The target is a two-component system response regulator from Cytophagales, possibly a single domain of it.

Target sequence: MIAPFQTRFIHILLADDDEDDRFLIKEAFQRQFTNCQVSTVDNGEELLDFLNDYDQEEAFNRQLPDLILLDLNMPRLDGRNALKLIKQNPAWRHIPIIIMTTSDASPDIELSYLNGANSFITKPATFQQLTHVASVIGQYWFDVVTTCNHTVEK

Starting minibinder sequence: SSNLSEEEILELAEKYLPSKEEIEKKYPGGSIEEEFDEDEDEDGVLYDVVKFYLVDANGKLLAMQRIKEGEDYEKYIKYFKALLDIVLGRN

Structure prediction before any mutation:
């Protein structure tokens, strides 16, 4: 094996029921990073199905995500319940979860509900802010695991 | 390496995270708060965790970062600072 650089693709799973937000968040990551695959689901049931169903017969795309971006307010199974179920599952609880939500109806601090989440951020108001968030997330997660070993390993 | 006391962790937070004055420029009455807690892994082993969170005047959660013992506190605090800069409109 002769690979002068070992490039690792990062698989992000975005769970968000808003079609415009899914498009913009995916676009923000794709503009910042070429080594990032963003898969999308639009509700909590599809999120869990994605994690359960690696391909009942196919091998080409059924790896677990390296990072989940999770909206809280989704139909069928909302993000709060999805978070709990993911973190209770030994096969999935290692996956980092960043909550990114408008939280426009959030009444109180939900820290006990978010115990399993690694990070939380209110969705940015502009696309430029969203690209900055994507850059920060990618720099932290991708720099640690993808291409810049020397900046991480001190 | 990552065995910092609560005091040392708070010193890192004070060094990197925005001041109350900086927060209030965008969120009057807002603040950063911290919570030190213990959690349990799947084997029943207890570990320390710290949560940093930004709230507005009404207590609405705007951002949060969880850091587990054994992780690089300075790295995750710097990451949170970068997220907060965006939330506060500072870049």
């Amino acid at each position: 094996m002769i690979a002068p650089f070992q490039t690792r693709f990062i698989h992000i799973l975005l769970a968000d029921d808003d079609e415009d937000d899914r498009f913009l968040i995916k676009e923000a990551f794709q503009r910042q990073f070429t080594n990032c695959q963003v898969s999308t689901v639009d509700n909590g049931e599809e999120l869990l199905d994605f994690l359960n169903d690696y391909d009942q017969e196919e091998a080409f795309n059924r790896q677990l995500p390296d990072l989940i971006l999770l909206d809280l307010n989704m139909p069928r199974l909302d993000g709060r319940n999805a978070l709990k179920l993911i973190k209770q599952n030994p096969a999935w609880r290692h996956i980092p979860i960043i909550i990114m939500t408008t939280s426009d109806a959030s009444p109180d601090i939900e820290l006990s509900y978010l115990n399993g989440a690694n990070s939380f951020i209110t969705k940015p108001a502009t696309f430029q802010q969203l690209t900055h968030v994507a850059s920060v997330i990618g720099q932290y997660w991708f720099d640690v695991v993808t291409t810049c070993n020397h900046t991480v390993e001190k | 390496s990552s065995n910092l006391s609560e005091e040392e962790i708070l010193e890192l937070a004070e060094k990197y995270l925005p001041s109350k004055e900086e927060i209030e420029k965008k969120y009057p009455g807002g603040s950063i708060e911290e919570e030190f807690d213990e959690d349990e892994d799947e084997d029943g082993v207890l570990y320390d965790v710290v949560k940093f969170y930004l709230v507005d005047a009404n207590g609405k959660l705007l951002a949060m970062q969880r850091i587990k013992e054994g992780e690089d506190y300075e790295k995750y605090i710097k990451y949170f600072k970068a997220l907060l800069d965006i939330v506060l409109g500072r870049n």

All structures and binding effects described here are computed predictions, not experimental measurements.

The first variant, L83R in the binder's third helix, sends computed binding sharply down. L83 rests against target I121, whereas the arginine variant cannot be placed reliably on the target. A long, charged side chain probably suits this hydrophobic contact poorly, and the starting design remains the running best.

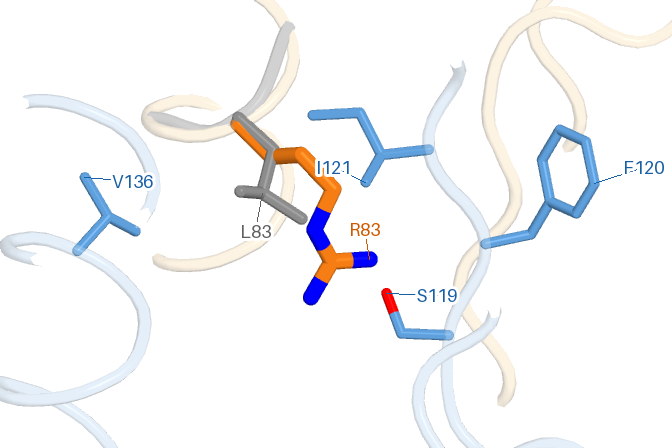
L83R overlaid on the earlier design's pose near target S119, F120, I121 and V136, with the old side chain gray, the new one orange and target residues blue. In every panel, a dashed line is a polar contact in that particular model; the description keeps to bonds found in a majority of the models.

With A63D, in the binder's third strand, predicted affinity is much lower. The alanine only grazes target F120 and I121, yet aspartate leaves the binding mode uncertain. There may be little room for a larger group here, and little to compensate a partly buried charge. A63 stays.

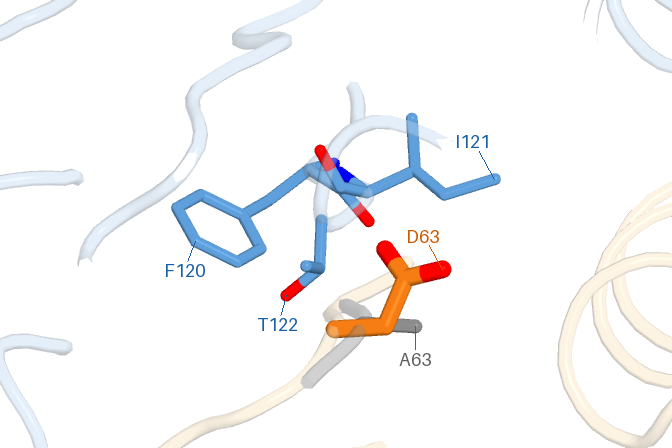
A63D overlaid on the earlier design's pose, beside target F120, I121 and T122.

Y53I, in the second strand, leaves computed binding essentially unchanged. The tyrosine lies against target L111, while isoleucine makes no consistent contact with the target. That contact therefore seems to contribute little, and with nothing gained, the running best keeps Y53.

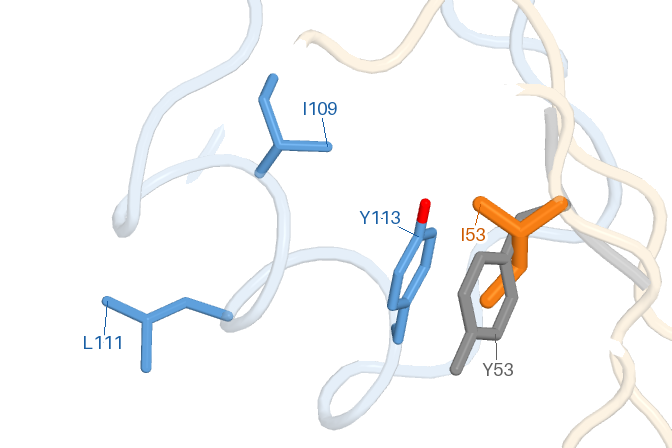
Y53I with target I109, L111 and Y113.

The loop substitution L61K is expected to reduce affinity greatly. Leucine covers target L111 and F120, but lysine merely brushes E110. Binder L62 also loses its backbone hydrogen bond to target T122, and binder M64 loses contact with target A117 and S119. Removing this hydrophobic contact appears to loosen the adjoining strand, so L61 is retained.

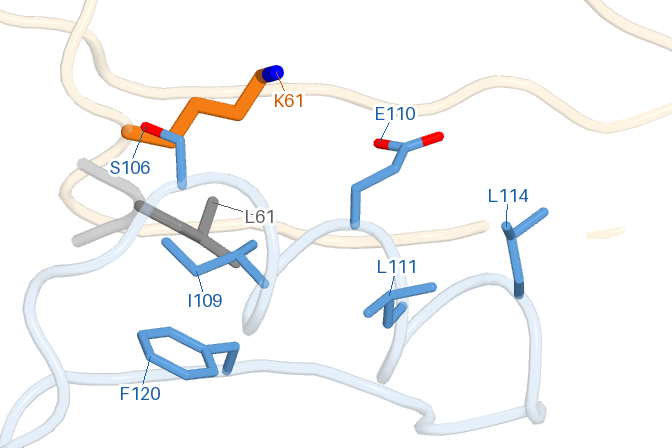
L61K among target residues including E110, L111, L114 and F120.

For Y79L, in the third helix, predicted affinity is about the same. Tyrosine contacts target V136, I137 and Y140, whereas leucine contacts Y140 and W141. Binder Y53 and V55 gain contact with target P107, but binder M64 loses a backbone hydrogen bond to target S119. These gains and losses may cancel, and the substitution is not carried forward.

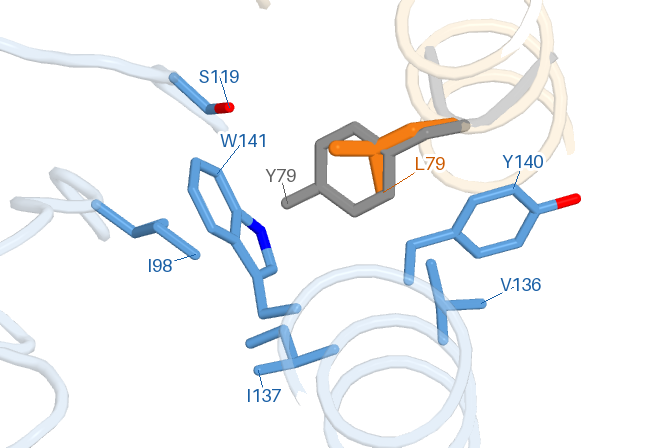
Y79L with target residues including V136, I137, Y140 and W141.

Computed binding goes up with Y76F, in the same helix. The tyrosine only skims target Y140, while phenylalanine settles against target W141. Removing the hydroxyl plausibly lets the ring sit more comfortably on the tryptophan, outweighing a lost contact between binder M64 and target A117. This variant becomes the running best.

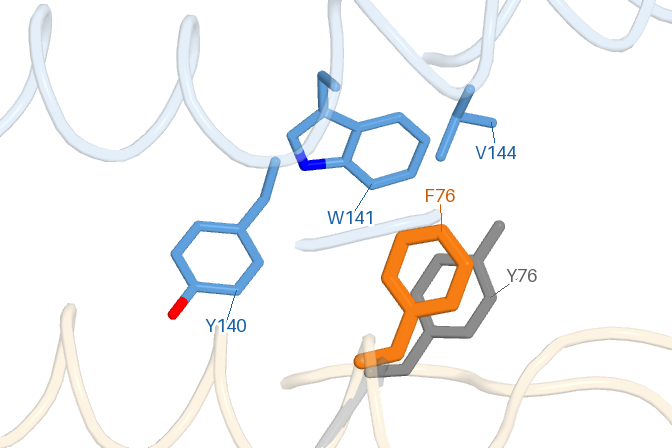
Y76F beside target Y140, W141 and V144.

The predicted effect of M64K, in the third strand, is strongly negative. Methionine lies across target L114, S119 and F120, and its backbone forms hydrogen bonds with S119 and F120. With lysine, no dependable arrangement of the complex emerges. Although similar in length, lysine ends in a charge that is probably unwelcome on this largely nonpolar surface. M64 stays.

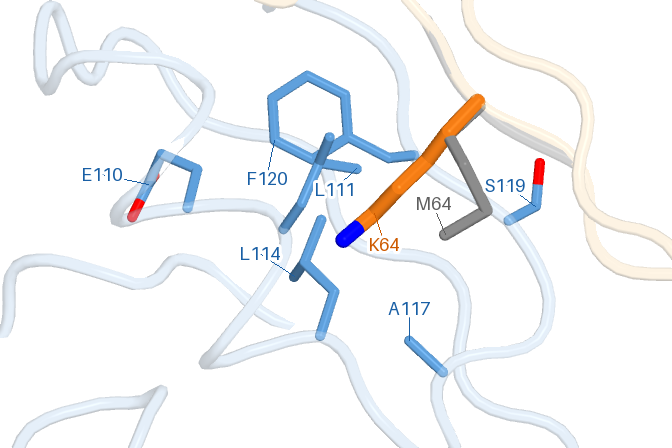
M64K overlaid on the earlier design's pose, near target residues including L114, S119 and F120.

Further along that strand, R66D is expected to reduce affinity severely. Arginine leans on target N118, and their backbones are hydrogen bonded, but the aspartate variant has no well-defined docking position. Aspartate is short, oppositely charged and poorly suited to strands, any of which could upset the pairing. R66 is kept.

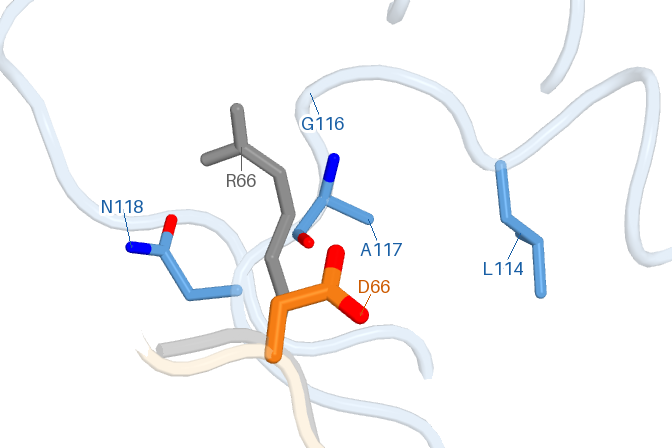
R66D overlaid on the earlier design's pose, with target L114, G116, A117 and N118.

M64I also makes predicted affinity far lower. In place of methionine's contacts with target L114, S119 and F120, isoleucine yields no trustworthy binding mode. Together with the lysine variant, this suggests that the position needs both nonpolar character and a flexible, unbranched shape. The running best is unchanged.

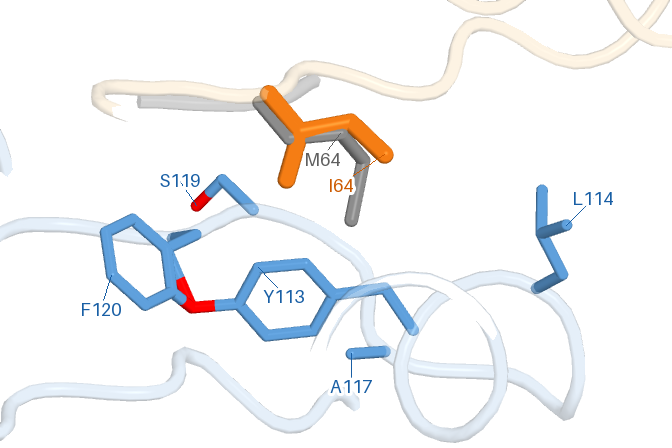
M64I near target Y113, L114, A117, S119 and F120.

With L61N, computed binding drops steeply. In the running best, this loop leucine touches target E110 and F120. Asparagine retains only E110, and binder R66 no longer rests on target N118. As with lysine, a polar side chain seems unable to replace leucine against F120, and the variant is set aside.

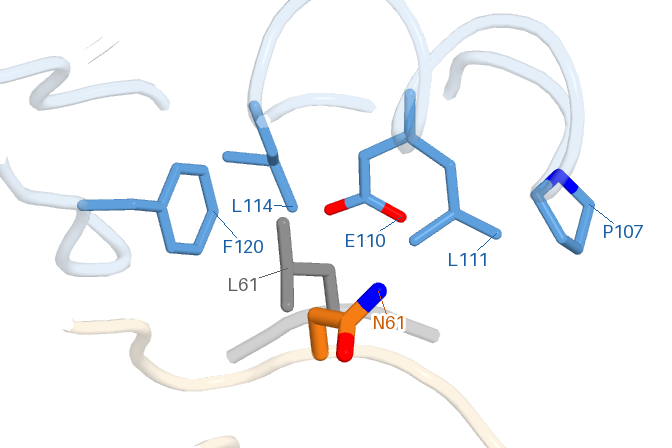
L61N with target P107, E110, L111, L114 and F120.

E38T, in the binder's first strand, has a roughly neutral predicted effect. Neither side chain makes lasting contact with the target. The salt bridge between binder E42 and target R93 disappears, suggesting that this ion pair adds little. The running best keeps E38.

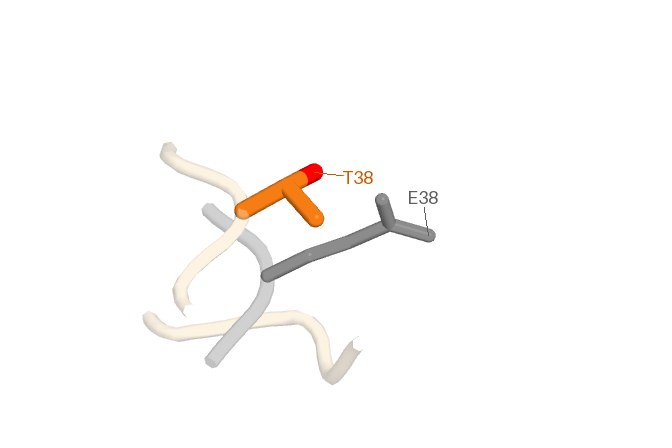
E38T, with no target residue close enough to be drawn.

Predicted affinity is lower with F76M, in the third helix. Methionine still reaches target W141, but binder M64 loses its backbone hydrogen bond to target S119, and binder K78 loses contact with target Y140. A flat, rigid ring may brace against the tryptophan better than a flexible chain does. F76 is retained.

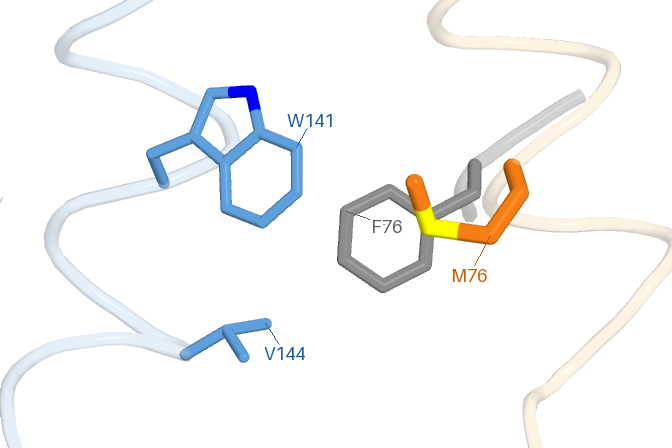
F76M beside target W141 and V144.

L83R, now made in the design carrying F76, again has a strongly negative predicted effect. Here the leucine contacts both I121 and V136 of the target, and arginine once more leaves the binder's placement unresolved. The agreement between backgrounds supports the idea that this site disfavors a bulky charged group. L83 stays.

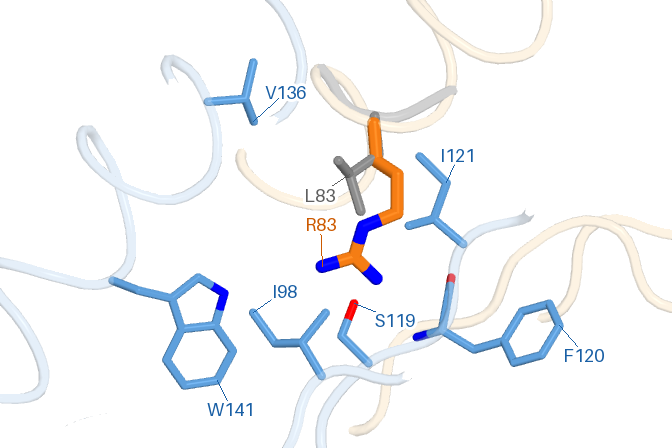
L83R overlaid on the earlier design's pose, among target residues including I121, V136 and W141.

Back in the loop, L61F is expected to reduce affinity by a large margin. Phenylalanine contacts target Y113 instead of E110 and F120, and binder Y53 separates from target L111. Hydrophobicity alone is evidently insufficient. All the replacements tried here give up F120, which suggests that leucine's particular fit matters, and the running best keeps it.

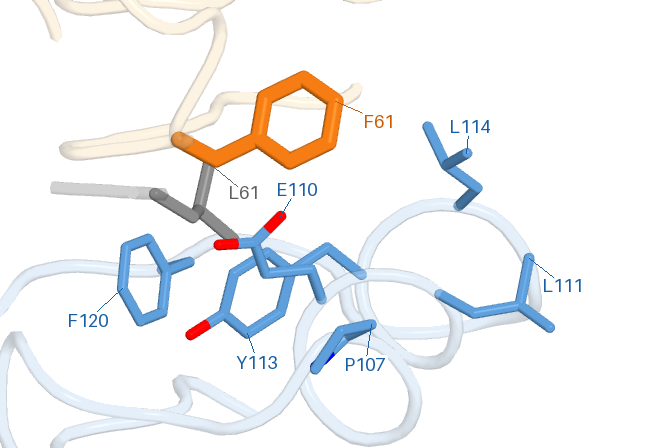
L61F with target residues including E110, L111, Y113 and F120.

Computed binding goes down with I86L, near the end of the third helix. Isoleucine touches target Q129, H132 and V133. Leucine keeps H132 and V133 but misses Q129, and binder L83 loses contact with target V136. Since the two side chains are isomers, the difference probably lies in where they branch. I86 is kept.

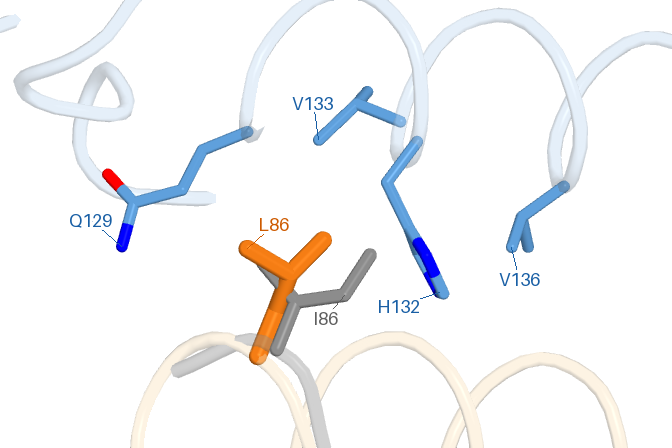
I86L against target Q129, H132, V133 and V136.

Y79F, in the same helix, is expected to enhance affinity. With F76 present, Y79 forms hydrogen bonds to target S119 and W141 and touches S119, V136, I137, Y140 and W141. Phenylalanine gives up those bonds and the S119 contact but keeps the rest. Binder M64 also loses its contact with target L114 and its backbone hydrogen bond to S119, and binder L83 leaves target V136. The contacts alone do not explain the gain, though the hydroxyl may cost more to bury than its bonds repay. This variant becomes the running best.

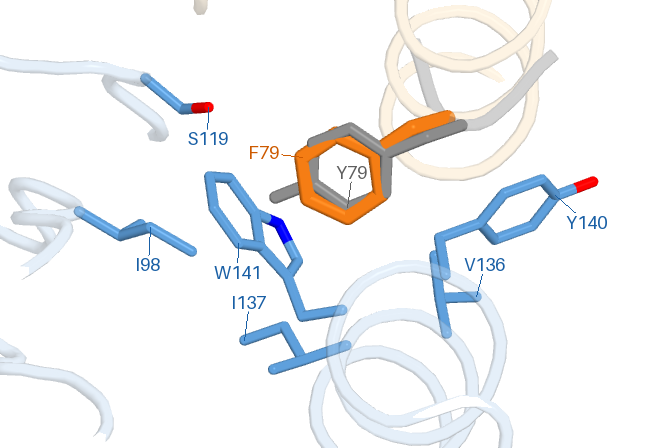
Y79F with target I98, S119, V136, I137, Y140 and W141.

The best design overall carries Y76F/Y79F. Its predicted affinity is higher than that of the starting design, and its interface is modelled with confidence.

Final sequence: SSNLSEEEILELAEKYLPSKEEIEKKYPGGSIEEEFDEDEDEDGVLYDVVKFYLVDANGKLLAMQRIKEGEDYEKFIKFFKALLDIVLGRN

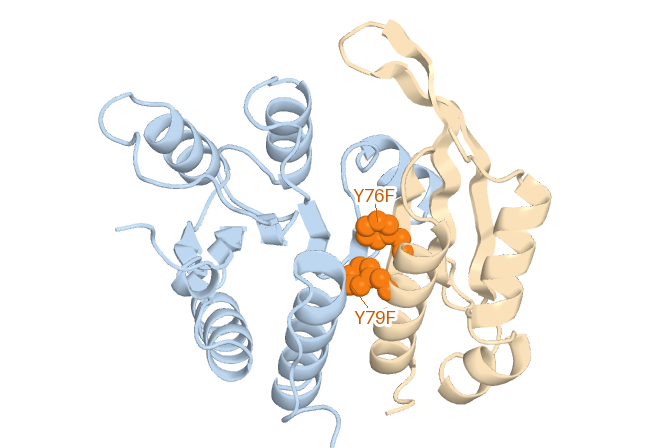
The whole final complex, with the target pale blue, the binder pale orange and the side chains that differ from the start as orange spheres.

The predictions favor a binder that combines strand pairing with a closely fitted hydrophobic helix. Along the strand, binder L62, M64 and R66 form backbone hydrogen bonds with target T122, F120 and N118, respectively. The preferred side chains are leucine at 61 and methionine at 64, both against target F120, with a small alanine at 63 and arginine rather than aspartate at 66.

On the helix, the predictions favor phenylalanine at 76 against target W141, and at 79 against target V136, I137, Y140 and W141. At both positions, the ring does better without a hydroxyl. Leucine is preferred to arginine at 83, and isoleucine to leucine at 86, where it meets target Q129, H132 and V133. Binder positions 38 and 53 appear more tolerant.

The changes to avoid, according to these predictions, are added charges at binder positions 61, 63, 64 and 83, a polar amide at 61, and nonpolar replacements of a different shape at 61, 64, 76 and 86.